# Fitting a nanobody to BolA

How can one binder satisfy a surface that is part helix, part strand, and mixed in both charge and polarity? That is the problem posed by this site on cell division protein BolA from a Gammaproteobacteria bacterium. Arginines and polar amides lie among aromatic and aliphatic side chains, and any polar group that loses its water needs a new partner.

Target sequence: MEAEALKARLKSDLSAESVDVSLDGDRAAINVVAAVFEGLSRVKRQQMVYRYLNNEITSGAIHAVTISAKAPSER

Starting nanobody (VHH): QVQLQESGGGLVQAGGSLRLSCAASGSTSDIYQMGWYRQAPGKEREFVATIVGYVLTFYADSVKGRFTISRDNAKNTVYLQMNSLKPEDTAVYYCAVGLGDELSLRLEELYWGQGTQVTVSS

All structures and outcomes here are computed, not measured in the laboratory. Numbering runs sequentially along each chain and follows no antibody scheme. Substitutions are always in the binder, and BolA residues are marked as the target's. Each variant is built on the reference, the best design so far, and replaces it only by outperforming it.

## 1. What does Asp101Arg/Leu103Phe do in CDR3?

Result: The pair is expected to reduce affinity. In the starting design, Asp101 forms a salt bridge with target Arg42, while Leu103 rests on target Tyr50 and Ile57 and hydrogen-bonds to target Val65, backbone to backbone. The variant cannot be placed reliably, so charge repulsion and crowding are both possible causes.

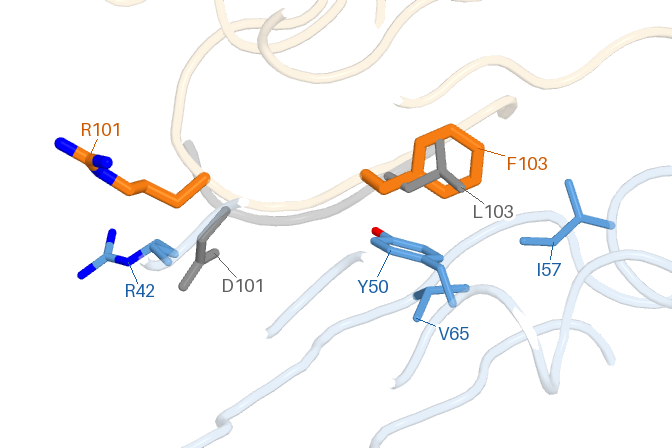
Asp101Arg/Leu103Phe beside target Arg42, Tyr50, Ile57 and Val65, with old side chains gray, new ones orange and target residues blue. The close-ups each come from a single predicted structure, whose polar contacts are dashed; only those that persist from model to model count as bonds in the text.

## 2. How does Phe58Tyr fare in CDR2?

Result: It underperforms in silico. Phe58 lies against target Tyr50, Asn54 and Ile57. With a hydroxyl added, the binding geometry becomes uncertain, leaving no contacts to explain the loss.

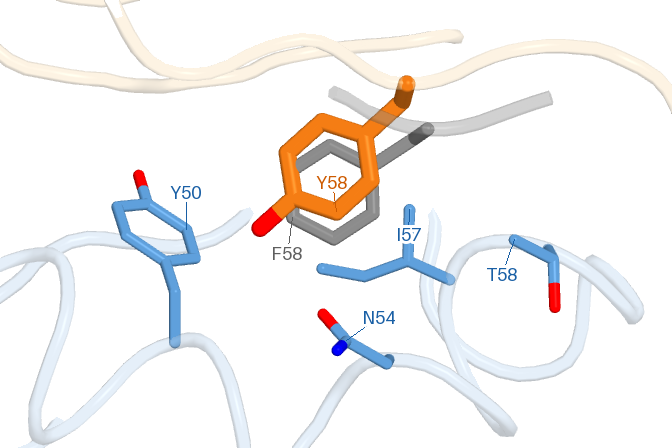
Phe58Tyr with target Tyr50, Asn54, Ile57 and Thr58.

## 3. What about Gly53Leu/Phe58Tyr in CDR2?

Result: This pair is predicted to stabilize the complex and becomes the reference. Gly53 has no lasting contact, whereas Leu53 covers target Val43 and Gln46. Tyr58 hydrogen-bonds to target Asn54, and binder residues 52, 54 and 55 also meet the helix. Since Phe58Tyr alone underperforms, the leucine probably drives the gain, either by itself or by helping seat the tyrosine.

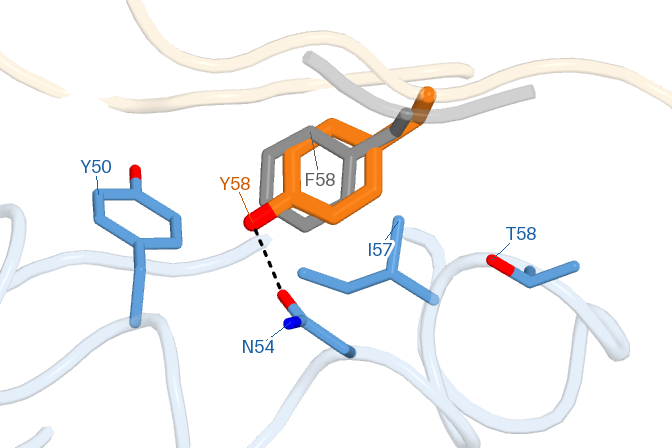
Phe58Tyr with target Tyr50, Asn54, Ile57 and Thr58.

## 4. What follows from Leu56Val in CDR2?

Result: Expected to enhance affinity, this variant is the new reference. Valine touches target Gln47 and Tyr50 just as leucine does, and its shorter side chain may let the loop settle. Tyr58 gains contact with target Tyr50 and Glu102 with target Thr66, although Tyr58 loses its hydrogen bond and Leu103 leaves target Ile57.

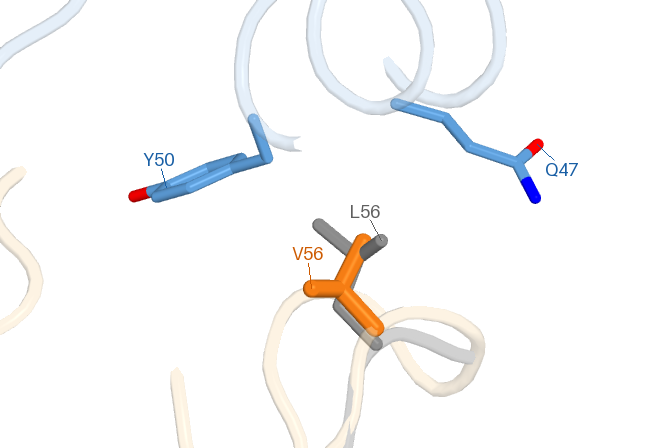
Leu56Val with target Gln47 and Tyr50.

## 5. How does Leu105Asp affect CDR3?

Result: It is expected to hurt. Aspartate keeps leucine's backbone hydrogen bond to target His63 and adds another bond and some packing there, but Tyr58 comes away from target Tyr50. The new bond may not repay the cost of stripping water from a carboxylate.

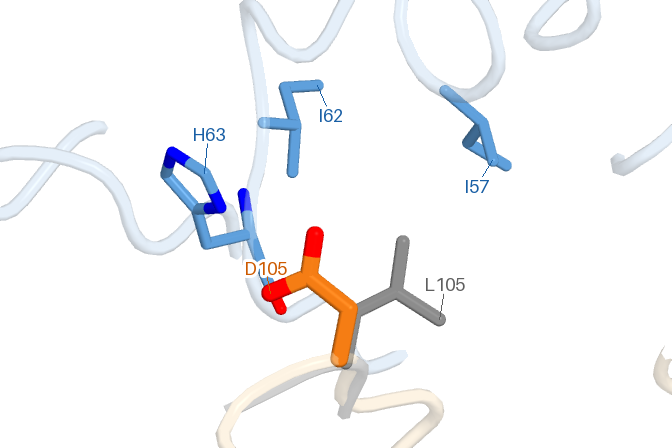
Leu105Asp with target Ile57, Ile62 and His63.

## 6. What happens with Tyr32Trp in CDR1?

Result: The variant underperforms badly in silico. Tyr32 hydrogen-bonds to target Gln46 and Tyr50 and lies against both, as well as target Arg42. Tryptophan yields no dependable model of the complex, perhaps because its larger ring lacks the hydroxyl.

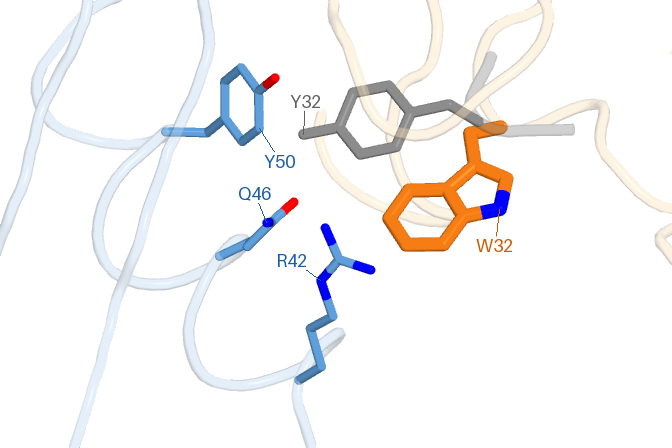
Tyr32Trp with target Arg42, Gln46 and Tyr50.

## 7. What does Glu102Asn do in CDR3?

Result: It is predicted to destabilize the complex greatly. Glu102 forms a salt bridge with target Arg27 and touches target Ala64 and Thr66. The shorter, neutral asparagine keeps only Thr66, and Tyr32 also loses its hold on target Gln46. The missing ion pair is a likely cause.

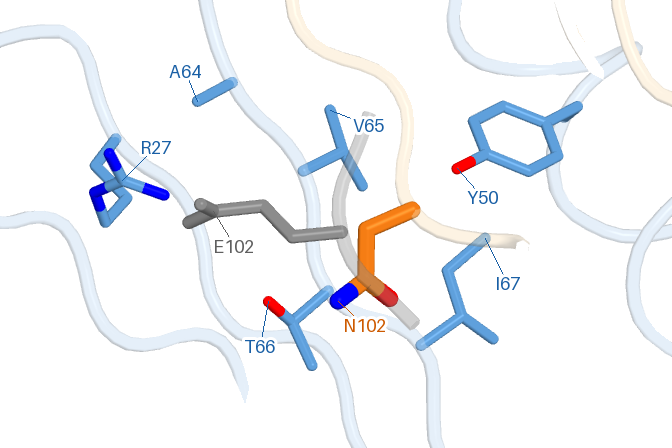
Glu102Asn with target Arg27, Tyr50, Ala64, Val65, Thr66 and Ile67.

## 8. How does Tyr58Leu/Gly100Glu fare across CDR2 and CDR3?

Result: Affinity is expected to fall. Tyr58 spans target Tyr50, Asn54 and Ile57, while leucine reaches only Ile57. Gly100 grazes target Arg42, and glutamate finds no stable partner, though Asp101 regains its salt bridge there. Reduced coverage and an unpaired charge could each contribute.

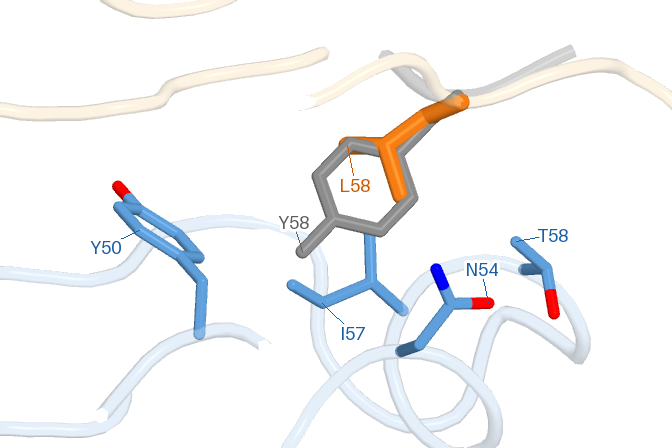
Tyr58Leu with target Tyr50, Asn54, Ile57 and Thr58.

## 9. What comes of Val52Phe/Tyr58Trp in CDR2?

Result: The pair is expected to hurt severely. Phe52 meets target Tyr50 as valine does, and Trp58 adds contact with target Thr58 and a hydrogen bond to target Asn54. Meanwhile, Tyr32 loses target Arg42 and Gln46. The added bulk may shift the binder, but neither substitution can be singled out.

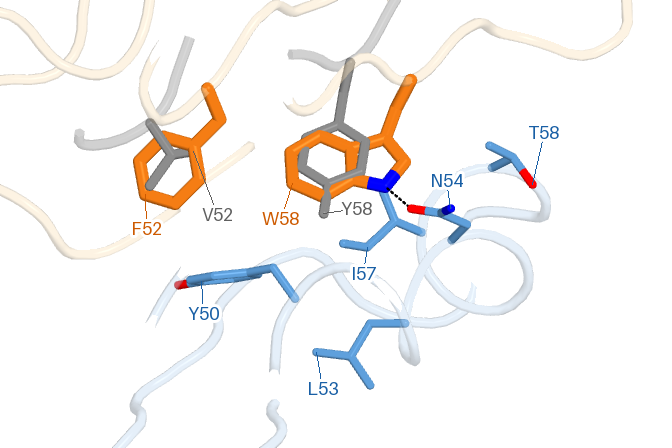
Val52Phe/Tyr58Trp with target Tyr50, Leu53, Asn54, Ile57 and Thr58.

## 10. What is the effect of Arg106Tyr in CDR3?

Result: It outperforms in silico and becomes the reference. Arg106 pairs with target Asp26 but sits near the like charge of target Arg27. Tyrosine gives up both interactions to lie on target Arg27, His63 and Ala64. Leu53 also gains packing on target Gln47 and Tyr50 and a backbone hydrogen bond to Gln47, while Tyr32 sheds some packing. The benefit may come from this wider adjustment as much as from the local exchange.

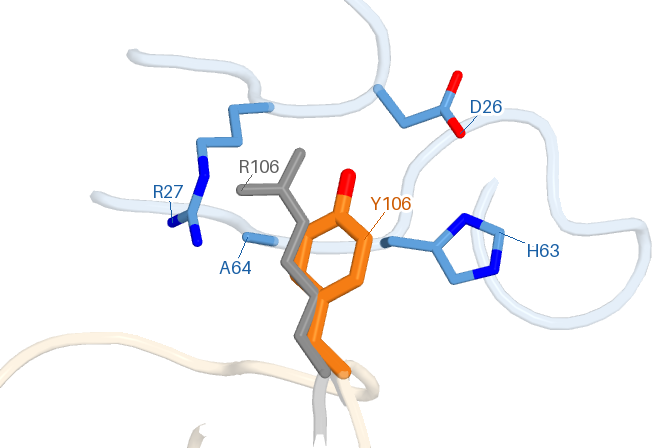
Arg106Tyr with target Asp26, Arg27, His63 and Ala64.

## 11. How does Val55Ser/Tyr59Met affect CDR2?

Result: The pair is expected to help, and both substitutions enter the reference. Val55 simply rests on target Gln47, whereas serine hydrogen-bonds to it. Residue 59 only brushes target Thr58 before and after. A hydroxyl suits a glutamine partner, but the two effects are not separated.

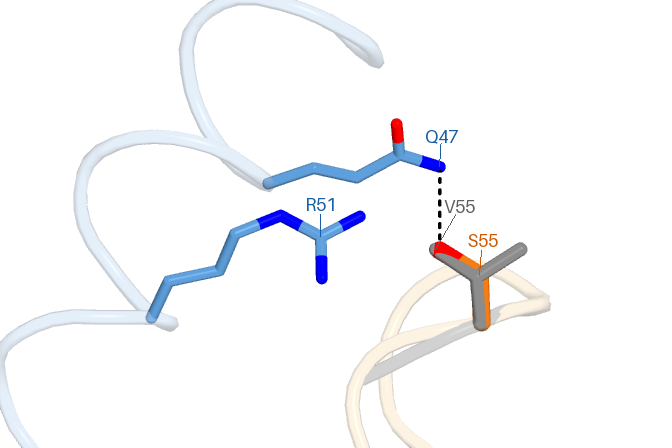
Val55Ser with target Gln47 and Arg51.

## 12. What does Asp101Gly do in CDR3?

Result: A large drop in affinity is predicted. The salt bridge with target Arg42 disappears, and glycine offers no lasting contact in its place. That ion pair appears important, although glycine may also loosen the loop.

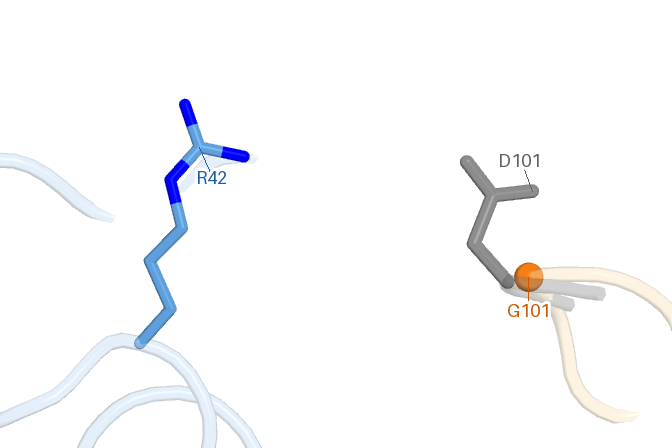
Asp101Gly with target Arg42.

## 13. What happens with the reversion Tyr106Arg?

Result: It performs about the same in silico, so Tyr106 stays. Arginine trades the ring's packing for the salt bridge to target Asp26, again near target Arg27. The two options seem to balance here, suggesting that tyrosine's advantage in variant 10 depends on the surrounding design.

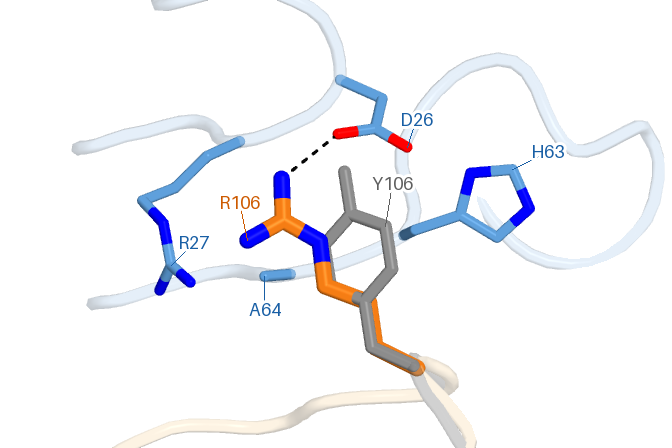
Tyr106Arg with target Asp26, Arg27, His63 and Ala64.

## 14. How does Tyr54Trp fare in CDR2?

Result: Predicted affinity is essentially unchanged, and the reference stands. Tyr54 touches target Val43, while tryptophan makes no persistent contact. Ser55 also switches from hydrogen bonding to packing at target Gln47. Neither original contact seems decisive.

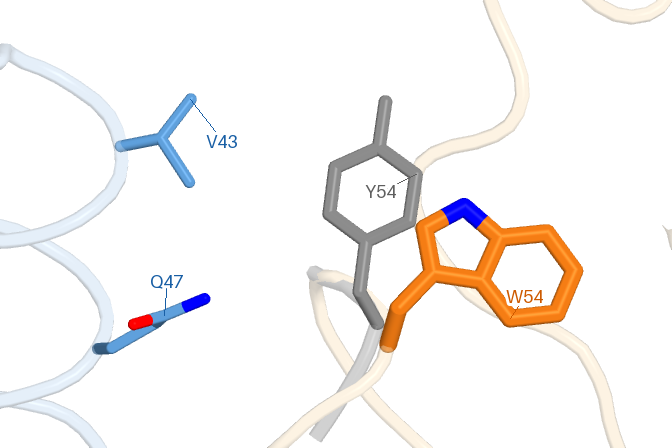
Tyr54Trp with target Val43 and Gln47.

## 15. What follows from Ser55Asp/Tyr106Arg in CDR2 and CDR3?

Result: The pair is predicted to destabilize the complex. Asp55 keeps the hydrogen bond to target Gln47 and adds a salt bridge with target Arg51, while Arg106 pairs with target Asp26. Because Tyr106Arg alone is neutral, suspicion falls on the aspartate. The contacts do not explain the loss, though desolvating its charge may be costly.

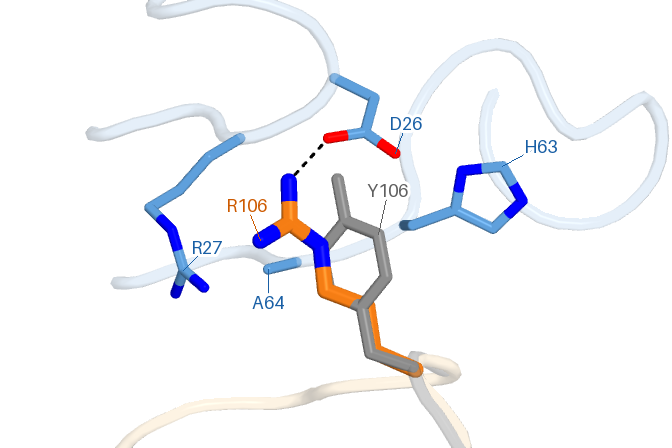
Tyr106Arg with target Asp26, Arg27, His63 and Ala64.

## 16. What is the effect of Tyr32Arg in CDR1?

Result: It is expected to reduce affinity sharply. The hydrogen bonds to target Gln46 and Tyr50 vanish along with the ring's packing, and the new positive charge lands near target Arg42. Repulsion probably compounds the loss of tyrosine's fit.

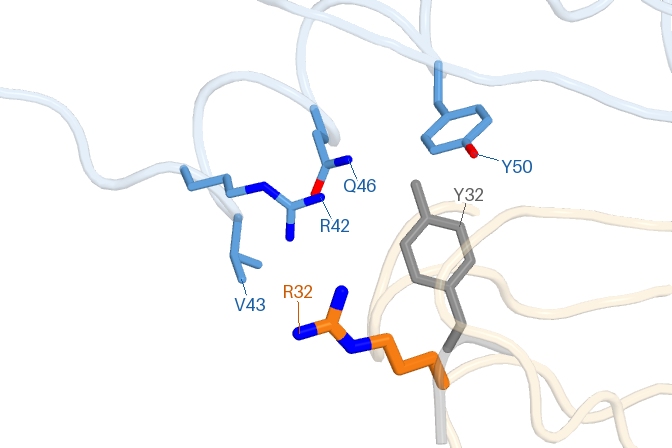
Tyr32Arg with target Arg42, Val43, Gln46 and Tyr50.

## 17. What comes of Glu102Leu/Leu105Asn in CDR3?

Result: This variant underperforms by a wide margin in silico. Leu102 hardly reaches the target and cannot replace the salt bridge to target Arg27. Asn105 retains leucine's contacts with target His63 and adds a hydrogen bond, but Tyr32 loses both of its own. The outcome echoes variants 5 and 7, so either substitution could contribute.

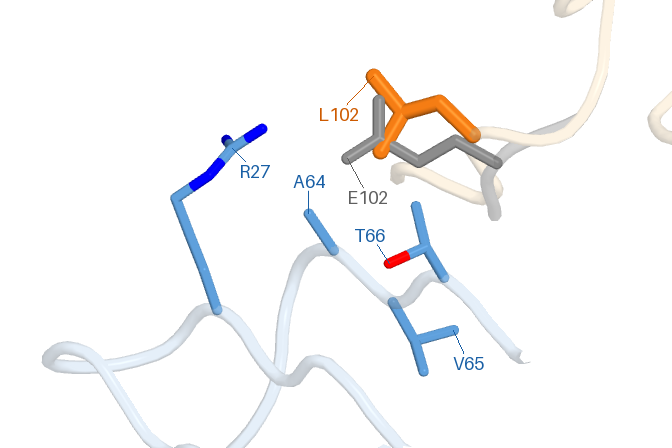
Glu102Leu with target Arg27, Ala64, Val65 and Thr66.

## 18. How does Ser55Leu/Glu102Asp fare across CDR2 and CDR3?

Result: The pair is expected to hurt. Leu55 replaces the hydrogen bond to target Gln47 with packing. Asp102 still touches target Thr66 but misses target Arg27, and Glu109 loses its salt bridge to that arginine too. Aspartate may be too short, although the leucine could share the blame.

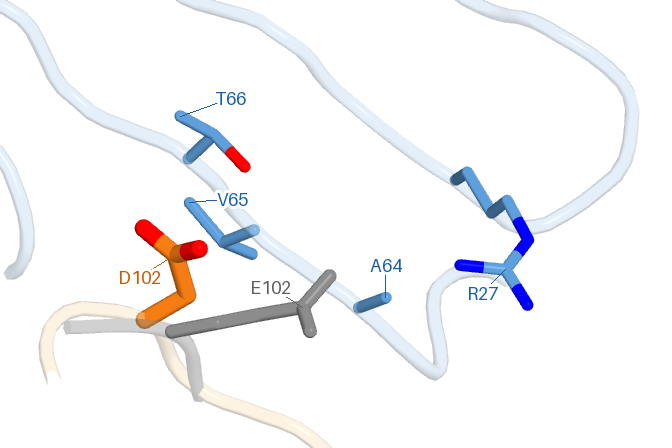
Glu102Asp with target Arg27, Ala64, Val65 and Thr66.

## 19. What does Tyr32Ser do in CDR1?

Result: Strong destabilization of the complex is predicted, with no trustworthy binding geometry. Serine keeps a hydroxyl but presumably cannot carry it as far as target Gln46 and Tyr50, and it has no ring to pack against the latter.

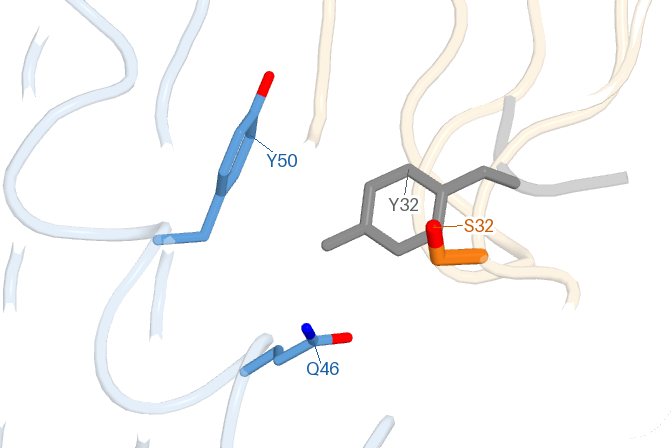
Tyr32Ser with target Gln46 and Tyr50.

## Which design is best overall?

Variant 11, carrying Gly53Leu/Val55Ser/Leu56Val/Phe58Tyr/Tyr59Met/Arg106Tyr, far outperforms the starting design in silico, and its interface is modelled with confidence.

Final sequence: QVQLQESGGGLVQAGGSLRLSCAASGSTSDIYQMGWYRQAPGKEREFVATIVLYSVTYMADSVKGRFTISRDNAKNTVYLQMNSLKPEDTAVYYCAVGLGDELSLYLEELYWGQGTQVTVSS

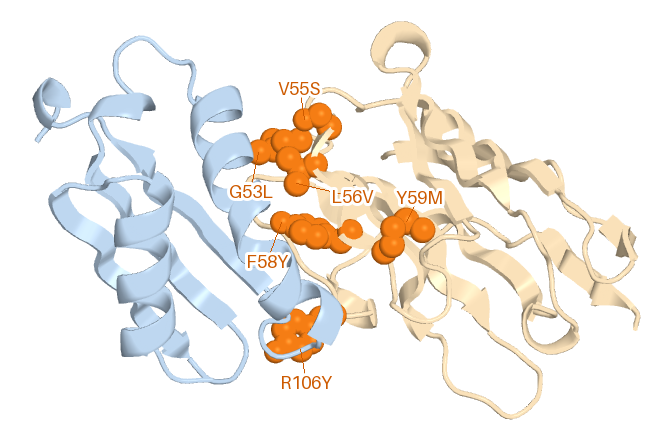
The whole final complex, with the target pale blue, the binder pale orange and side chains that differ from the start as orange spheres.

## What does this target want from a binder?

On the helical face, the predictions favor close packing around target Tyr50, supplied by binder Tyr32, Val52, Leu53, Val56, Tyr58 and Leu103. Position 32 calls for tyrosine, which combines a ring with hydrogen bonds to target Gln46 and Tyr50. In CDR2, the preferred arrangement has leucine at 53, a compact valine at 56 and a small neutral serine at 55, with tyrosine at 58 favored only alongside Leu53.

In CDR3, the predictions favor acids that reach the target's arginines: Asp101 for Arg42, and Glu102, supported by Glu109, for Arg27. Binder Leu103 and Leu105 make backbone hydrogen bonds to target Val65 and His63, and both are best left as leucine on this evidence. Position 106 accepts tyrosine or arginine in the final design, and position 54 tyrosine or tryptophan.

The predictions argue against replacing Tyr32, removing the acids at 101 and 102, putting positive charge beside target Arg42, or enlarging positions 52 and 58 together. They also disfavor aspartate at 55 or 105, where an extra salt bridge or hydrogen bond comes with lower expected affinity.